Side-chain swaps in a minibinder for a Chelativorans DUF982 protein

The target is a DUF982 domain-containing protein from an unclassified Chelativorans, possibly a single domain of the full chain. Its site is mostly helical and mixes nonpolar side chains with polar and charged ones. Every structure and binding effect described here is computed, and none has been measured.

Target sequence: MSIGSWNSPVSVHAGRHGSTRCLVGDTMRAAEILTSHWPSHAFRGPKYTAACRACRDVLVGDAAPEIARQAFIEAAEEADILAR

Starting binder, 93 residues: NKEEFEELMEEFAEVYLSFLKYFERREREEEEEEEEEEEGAEEERRRLYRLLLIMRLVRQEFEEAMENGEEDEETVEMFRKYIEEFKEKRRRA

Folding the sequences together gives this model.
């Protein structure tokens, strides 16, 4: 069982063109999306930066996984890539 | 301080590349050899991959700070701290 698993997953449109629907169920997957699969057209604003920082804090053991989940949702909403 | 920040970025890149090469070599060896099922081996792979993700996030944060001209003393100290932590974990790998 991985540390940082989320109780409820979040779906986003990810990949370079935003064409891949990804189910994000833990902080490590969120970090992958943020650093490697964030669509090139998707906005990277203050919420994106906060999500990266939150994921870092969770992965090093300084924050609860729910902190990263909430921050990731806000970044996805800001970028308009949150899926149903 | 910009010169110091750039030197730290180069040092970070060397450490990161070293870990990436180690991780990739270990993955290749495990695929080519019939690996006995050990929970410890899977857990260590996950720890290494988690470390790689942390390094990616840290690198991105400092690249952004450099682009924005935000090389203050606190940011440099935080980056230096992560570099030293990564070097320590490299020695154990």
């Amino acid at each position: 069982m991985s540390i940082g698993s989320w109780n409820s997953p979040v779906s986003v449109h990810a990949g370079r063109h935003g064409s891949t629907r990804c189910l994000v169920g833990d902080t490590m997957r969120a970090a992958e999306i943020l650093t490697s699969h964030w669509p090139s057209h998707a906005f990277r604003g203050p919420k994106y930066t906060a999500a990266c920082r939150a994921c870092r804090d969770v992965l090093v053991g300084d924050a609860a996984p729910e902190i990263a989940r909430q921050a990731f949702i806000e970044a996805a909403e800001e970028a308009d890539i949150l899926a149903r | 301080n910009k010169e110091e920040f750039e030197e730290l970025m180069e040092e970070f890149a060397e450490v990161y590349l070293s870990f990436l090469k180690y991780f990739e070599r270990r993955e290749r060896e495990e695929e080519e050899e019939e690996e006995e099922e050990e929970e410890g081996a899977e857990e260590e792979r996950r720890r290494l991959y988690r470390l790689l993700l942390i390094m990616r996030l840290v690198r991105q944060e400092f690249e952004e700070a450099m682009e924005n001209g935000e090389e203050d003393e606190e940011t440099v100290e935080m980056f230096r701290k992560y570099i030293e932590e990564f070097k320590e974990k490299r020695r154990r790998a």

The binder initially docks through its second helix. Its Y49, R50, L53 and I54 cover the area around target M28, E32, L59 and V60, its L57 sits among target A31, T35, C52, C55 and R56, and its Q60, E61 and E64 reach target Y48, R56 and T49, respectively. Both chains have an R56. Each trial alters the parent sequence, meaning the best design so far.

In trial 1, K81→R leaves predicted binding about the same. This position on the binder's third helix has no lasting contact with the target as lysine or arginine, and the charge is conserved. The parent sequence is kept.

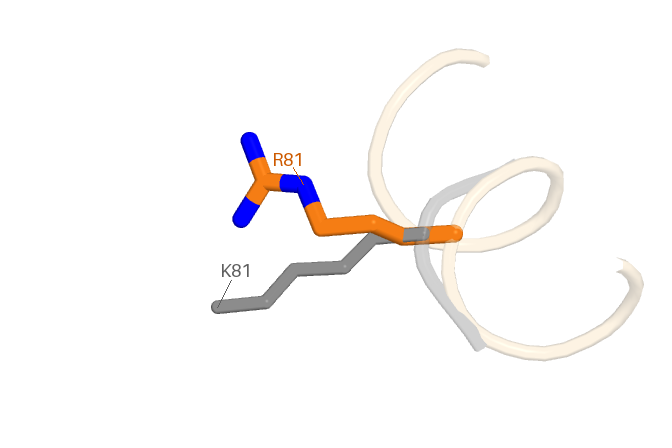
K81→R, with no target residue near enough to draw; close-ups show the old side chain in gray, the new one in orange and target residues in blue. Each close-up shows one of several predicted models, with close polar atoms joined by dashes; only those that persist from model to model count as bonds in the text.

Trial 2, Y82→F, is neutral by the calculation. Either ring, projecting from the third helix, rests against target R56, so the hydroxyl seems dispensable at this stage. Elsewhere, binder E64 meets target Y48, while binder Q60 loses its hydrogen bond to that residue and V58 leaves target R56. The swap is not retained.

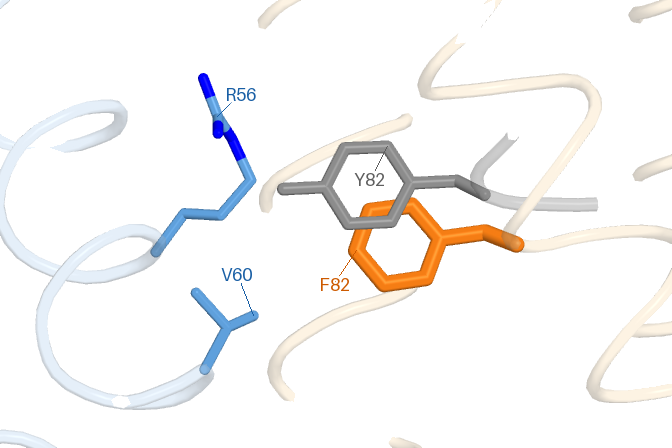
Y82→F beside target R56 and V60.

Trial 3 combines R50→K/E64→Q and is predicted to improve binding. Lysine lies against target M28 and L59 as arginine did. Glutamine gives up the glutamate's hydrogen bond to target T49, bonding instead to the backbone of R44 and leaning on Y48. An amide can donate a hydrogen bond where a carboxylate cannot, which may suit this loop, though neither swap is tested alone. Binder E61 also gains contact with target C52, and Y82 a hydrogen bond to target R56. This becomes the parent sequence.

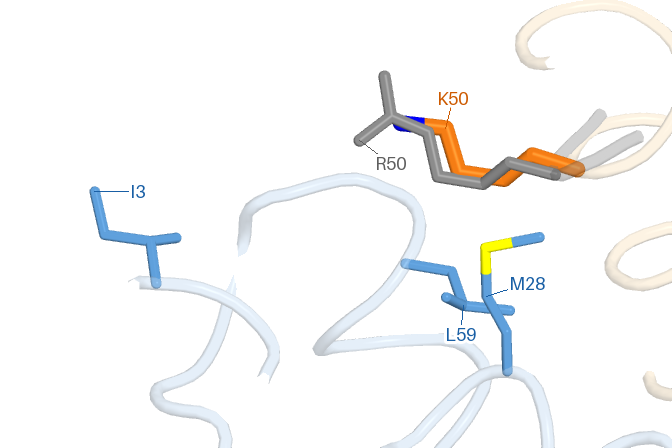
R50→K with target I3, M28 and L59.

With L53→K/E61→S, trial 4 is far less likely to bind, by the model, and yields no reliable docked structure. In the parent sequence, L53 covers target M28, A31 and E32, while E61 forms salt bridges with target R53 and R56. A charge on a largely nonpolar contact could be responsible, as could a serine too short to fill the glutamate's place. Both are discarded.

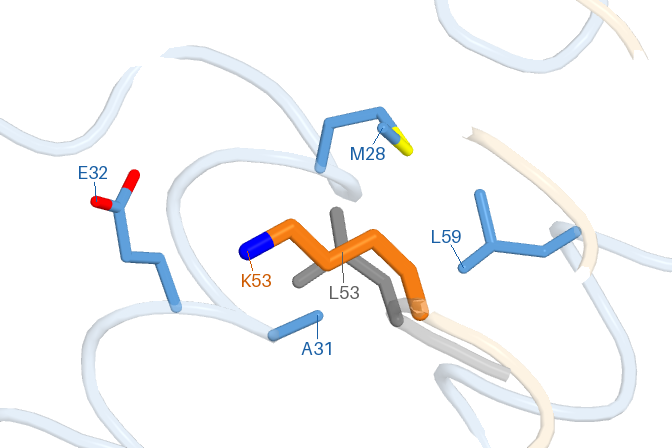
L53→K with target M28, A31, E32 and L59.

Trial 5, I54→N/R56→H, is strongly disfavored by the calculation, and the binder again cannot be placed with confidence. Asparagine puts a polar group where isoleucine met target L59 and V60. Histidine lacks the reach of binder R56, which lay along target T35 and hydrogen-bonded to S36. Either change might undo the fit, and neither is kept.

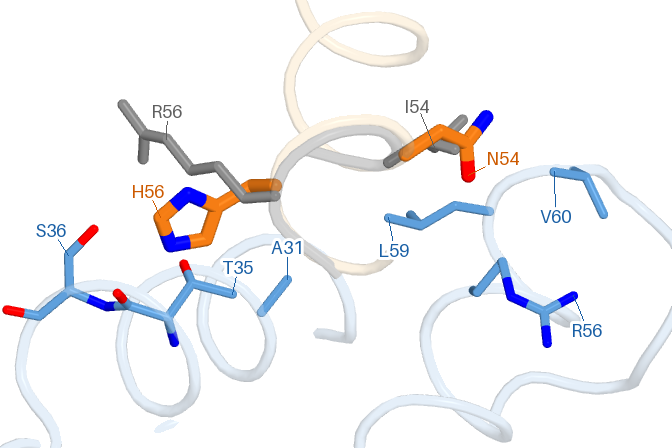
I54→N/R56→H laid onto the earlier design's pose, near target A31, T35, S36, R56, L59 and V60.

In trial 6, I54→V makes little difference to predicted binding. Valine is one carbon smaller but still touches target L59 and V60, although binder E61 no longer nestles against target R56. A compact, branched hydrocarbon appears sufficient here. The parent sequence keeps isoleucine.

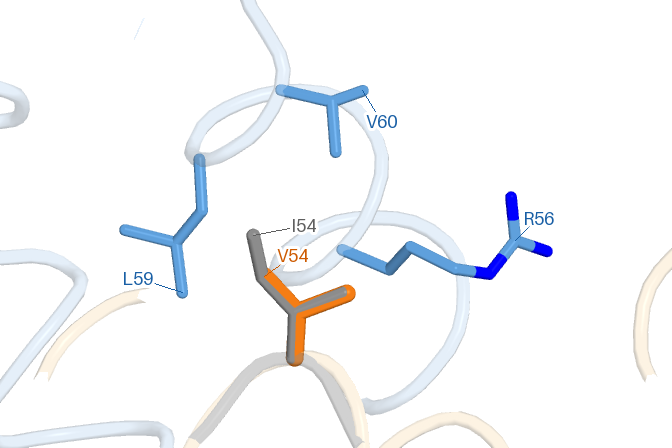
I54→V with target R56, L59 and V60.

Trial 7, L57→F, is expected to hurt binding. The ring retains leucine's contacts with target A31, T35, C52, C55 and R56 and adds L34, but binder E61 parts from target C52, and Q64 from Y48. The likely reading is that a bulkier residue in this central pocket unseats its neighbors along the helix. Leucine stays.

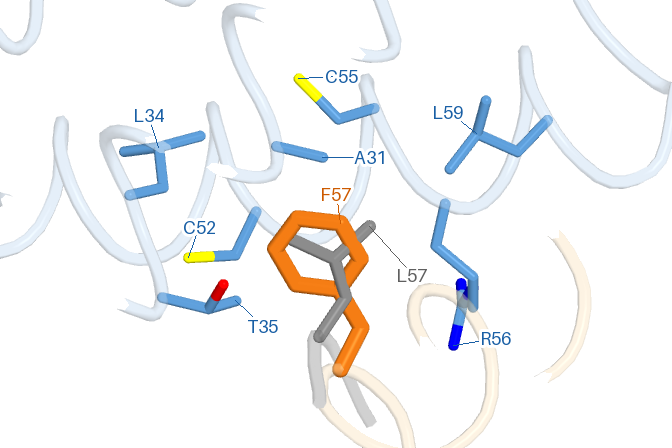
L57→F among target A31, L34, T35, C52, C55, R56 and L59.

The swap in trial 8, V58→M, is predicted to diminish binding. Valine only grazes target R56, whereas methionine presses against it, and binder I54 now touches it too. Meanwhile, binder E61 loses its packing on that arginine, and binder R56 its hydrogen bond to target S36. The longer chain may crowd an already occupied surface, and it is dropped.

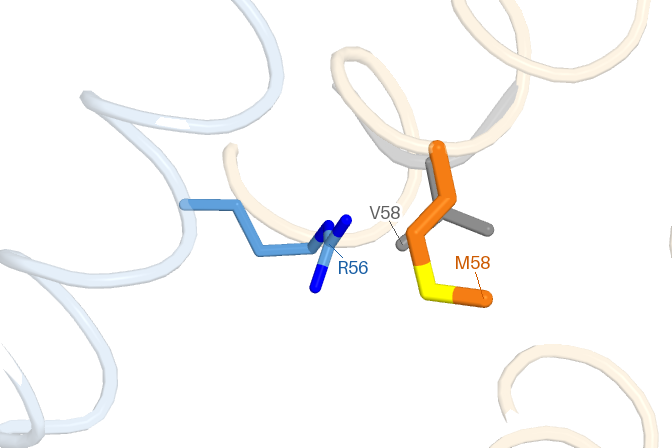
V58→M next to target R56.

For trial 9, L53→M/E61→K, the model expects much weaker binding. The binder adopts a different pose, in which neither new residue holds a stable contact. Lysine would face the positive charges of target R53 and R56, former partners of the glutamate, so repulsion is plausible. The loss of leucine's shape against target M28, A31 and E32 may also matter. The parent sequence stands.

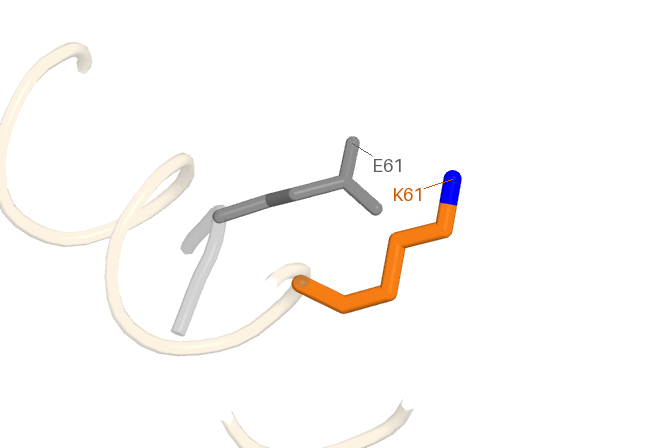
E61→K with the old binder laid onto the new pose, where no target residue is close enough to draw.

Trial 10, M9→L/Y49→R, is favored by the calculation. Position 9, on the first helix, stays clear of the target. Arginine at 49 keeps tyrosine's contact with target M28 but not its packing and hydrogen bond with E32. Binder R56 gains a hydrogen bond to target T35, while E61 loses packing on target R56. A positive charge near acidic E32 may be useful, but an effect of L9 on the binder's own fold cannot be excluded. Both swaps enter the parent sequence.

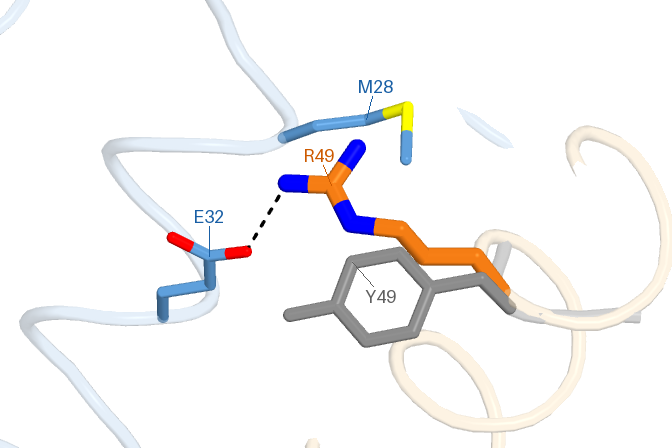
Y49→R with target M28 and E32.

In trial 11, R49→Q/L57→M is predicted to impair binding severely. Glutamine only brushes target M28, and methionine keeps target A31, T35 and C52 but lets go of C55 and R56. Binder R56 also loses its hydrogen bonds to target T35 and S36. An unbranched chain may fill the pocket less well than leucine, though the lost charge at 49 could contribute. Neither swap is carried forward.

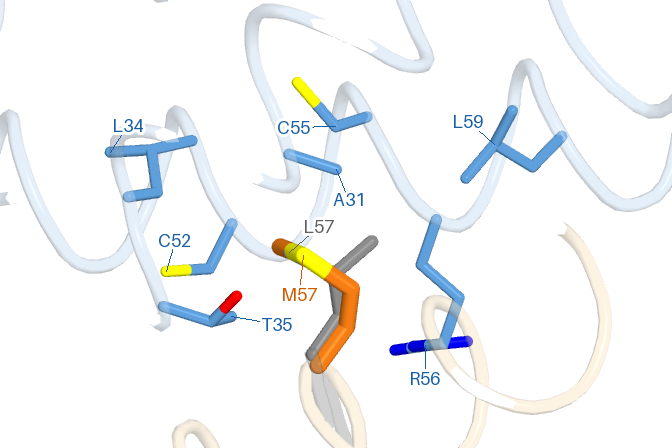
L57→M among target A31, L34, T35, C52, C55, R56 and L59.

Trial 12 introduces L57→N/E61→N, which the calculation heavily disfavors. The binder docks differently, and neither asparagine stays in touch with the target. Short polar amides probably replace neither the leucine buried in the pocket nor the glutamate paired with target R53 and R56. The pair is set aside.

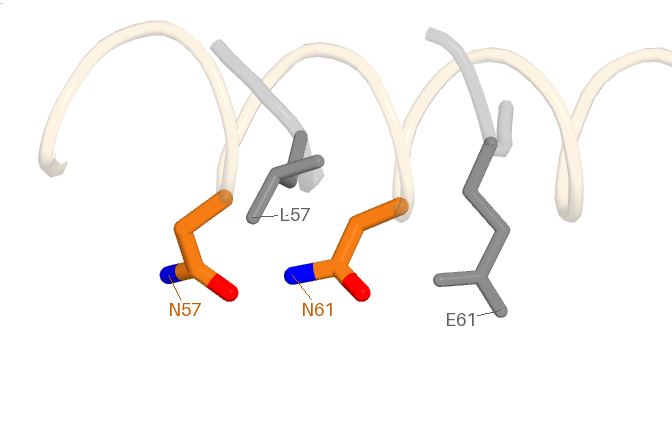
L57→N/E61→N with the old binder laid onto the new pose and no target residue within drawing distance.

Trial 13, L53→N/L57→I, is much less likely to bind, by the model. Asparagine retains only target A31, losing M28 and E32. Isoleucine holds target C52, C55 and R56 but misses A31 and T35, and binder R56 loses its hydrogen bonds to T35 and S36. Together, a polar residue and a branch nearer the backbone seem to loosen the grip on this target helix. Both leucines remain.

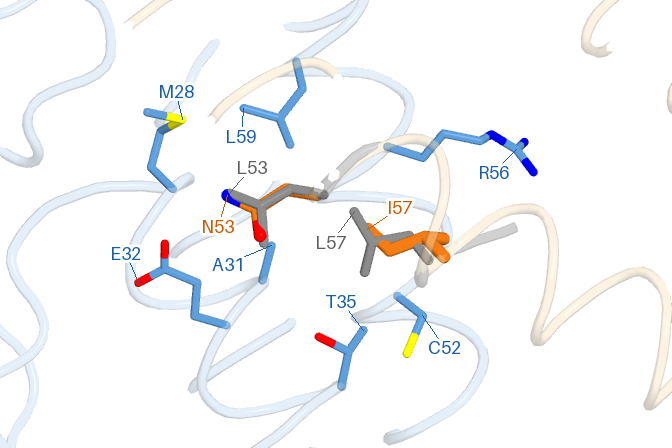
L53→N/L57→I with target M28, A31, E32, T35, C52, R56 and L59.

With K50→I/V58→E, trial 14 is expected to hurt binding badly, and no dependable pose emerges. Lysine had rested on target L59, and valine had lain just at the edge of target R56. A stiff, uncharged residue at 50 or a partly buried charge at 58 might be at fault, but the contacts cannot settle this. The parent sequence is unchanged.

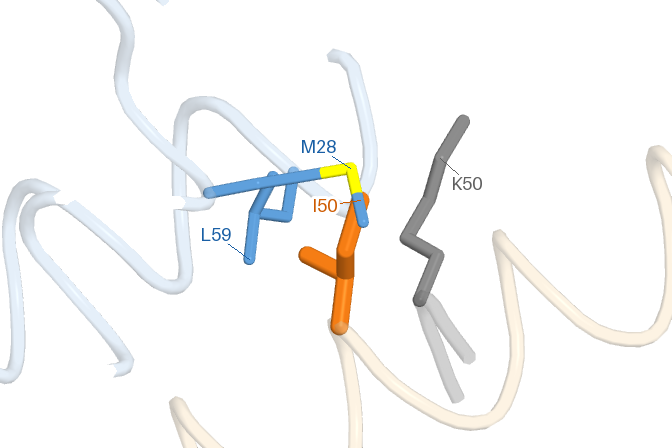
K50→I laid onto the earlier design's pose, near target M28 and L59.

Trial 15, I54→W/Q64→D, is predicted to diminish binding sharply. Tryptophan keeps target V60 but trades L59 for R56. Aspartate loses the hydrogen bond to the backbone of target R44 and only skims Y48 and T49, while binder Q60 loses its bond to Y48. The ring may be too large and the acid too short, and both are rejected.

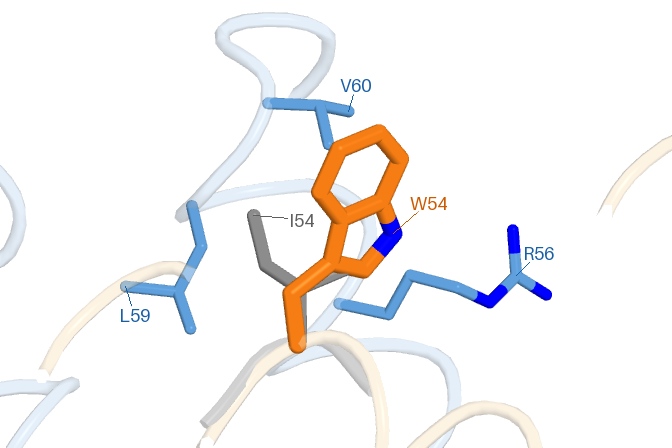
I54→W with target R56, L59 and V60.

In trial 16, L52→V is strongly disfavored by the calculation. Neither residue engages the target persistently, so direct contacts do not explain the result. Binder R56, one turn away, loses its hydrogen bonds to target T35 and S36, although Q64 gains one to T49. Valine suits helices less well than leucine and may disturb the second helix or its support. Leucine is retained.

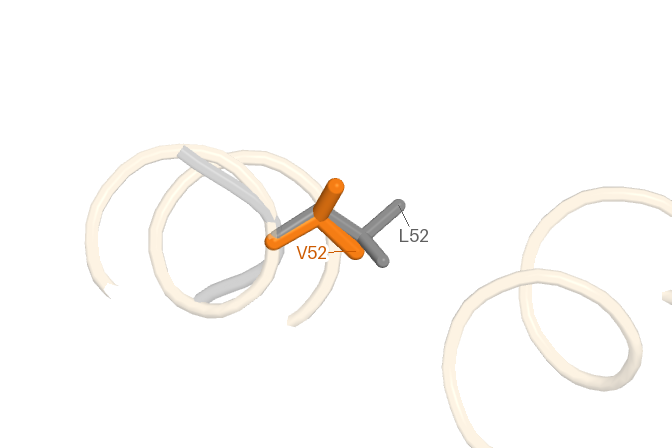
L52→V, with no target residue near enough to draw.

Trial 17, E61→I, is predicted to boost binding. Glutamate's salt bridges to target R53 and R56 disappear, and isoleucine packs against both arginines and C52, while binder Q60 loses packing on target Y48 and C52. Arginine has a hydrocarbon stem, and covering it may be worth more than pairing with its solvent-exposed charge. The serine, lysine and asparagine tried earlier offer no comparably compact nonpolar surface. I61 joins the parent sequence.

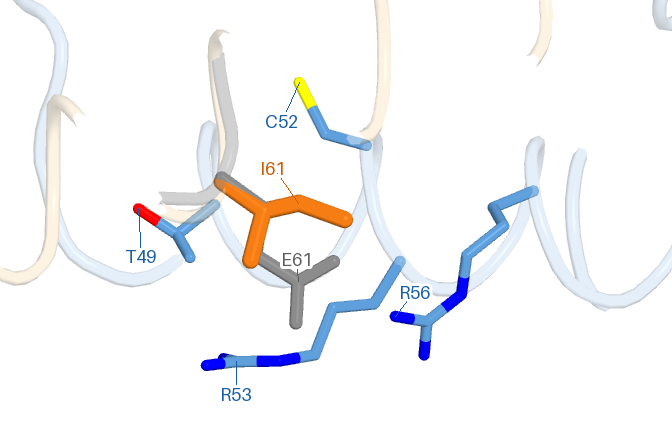
E61→I with target T49, C52, R53 and R56.

Trial 18, E44→R/R90→F, is expected to impair binding greatly. These positions, on the second and third helices, lack sustained target contact before and after. Even so, hydrogen bonds from binder R56 to target T35 and from Y82 to target R56 vanish, and I61 slips off target R56. The cause is unclear and may lie within the binder's fold. Neither swap is adopted.

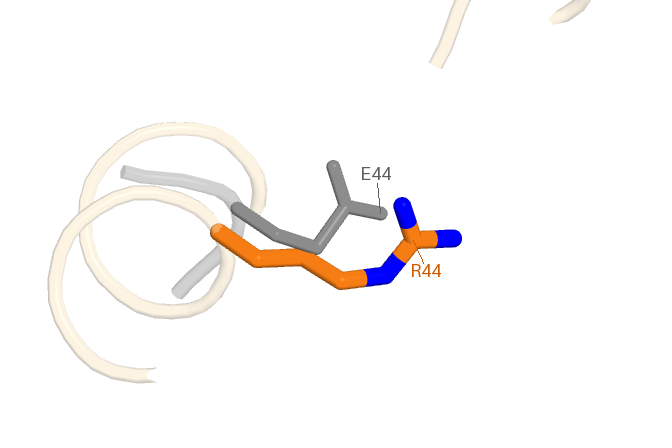
E44→R, with no target residue close enough to appear.

For trial 19, R49→F/K50→F, the model makes binding far less likely. Both rings touch target M28, with F49 also on E32 and F50 on L59, but the salt bridge that R49 makes with E32 in the current parent sequence is gone. So are the hydrogen bonds from binder R56 to target T35 and from Y82 to target R56. Added nonpolar contact apparently fails to offset the lost charges and shifted fit, and the parent sequence is kept.

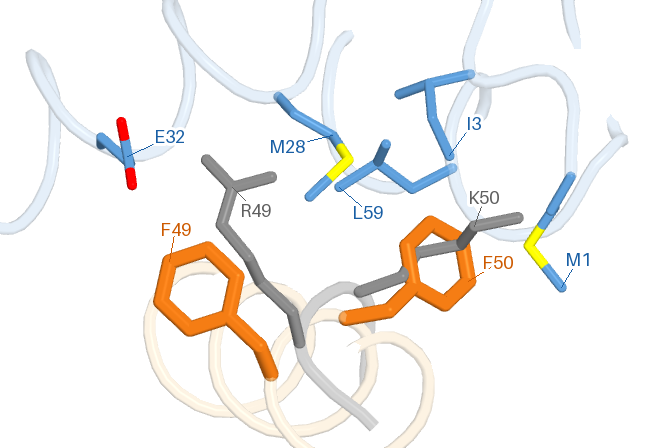
R49→F/K50→F with target M1, I3, M28, E32 and L59.

The best design is therefore that of trial 17, carrying M9→L/Y49→R/R50→K/E61→I/E64→Q. It is predicted to bind far better than the starting binder, and its interface is modelled with confidence.

Final sequence: NKEEFEELLEEFAEVYLSFLKYFERREREEEEEEEEEEEGAEEERRRLRKLLLIMRLVRQIFEQAMENGEEDEETVEMFRKYIEEFKEKRRRA

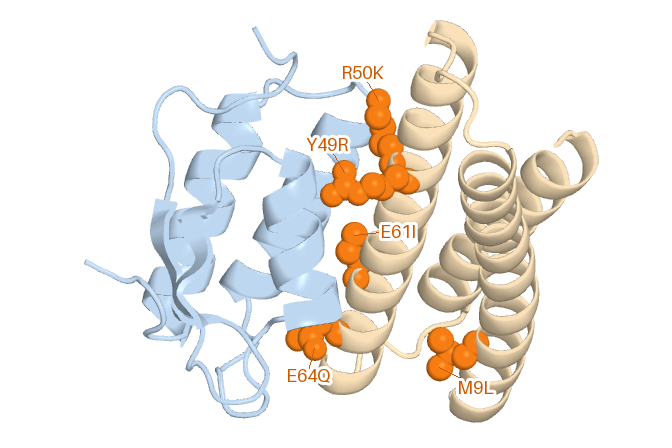
The final complex, with the target in pale blue, the binder in pale orange and side chains that differ from the start as orange spheres.

Against this target, the predictions favor a helix with a strip of medium-sized aliphatic side chains. Binder L53 covers target M28, A31 and E32, isoleucine or valine at 54 meets L59 and V60, and L57 fills the pocket around C52 and C55. Isoleucine at 61 is preferred to glutamate, even beside target R53 and R56. Long polar residues border the strip: binder R49 pairs with target E32, K50 rests on L59, and binder R56 bonds to T35 and S36, while Q60 bonds to Y48 and Q64 to the R44 backbone. An aromatic ring at 82 lies against target R56. Most of these preferences rest on paired swaps or modelled contacts and are less certain than those isolated at 54, 57 and 61.

The predictions argue against extra bulk at 57 or 58 and, from paired swaps, against polar or positive residues in the strip, tryptophan at 54, aspartate at 64 and phenylalanines at 49 and 50. They also favor keeping L52 and treating positions such as 44 and 90 with care, since a swap can diminish predicted binding without touching the target.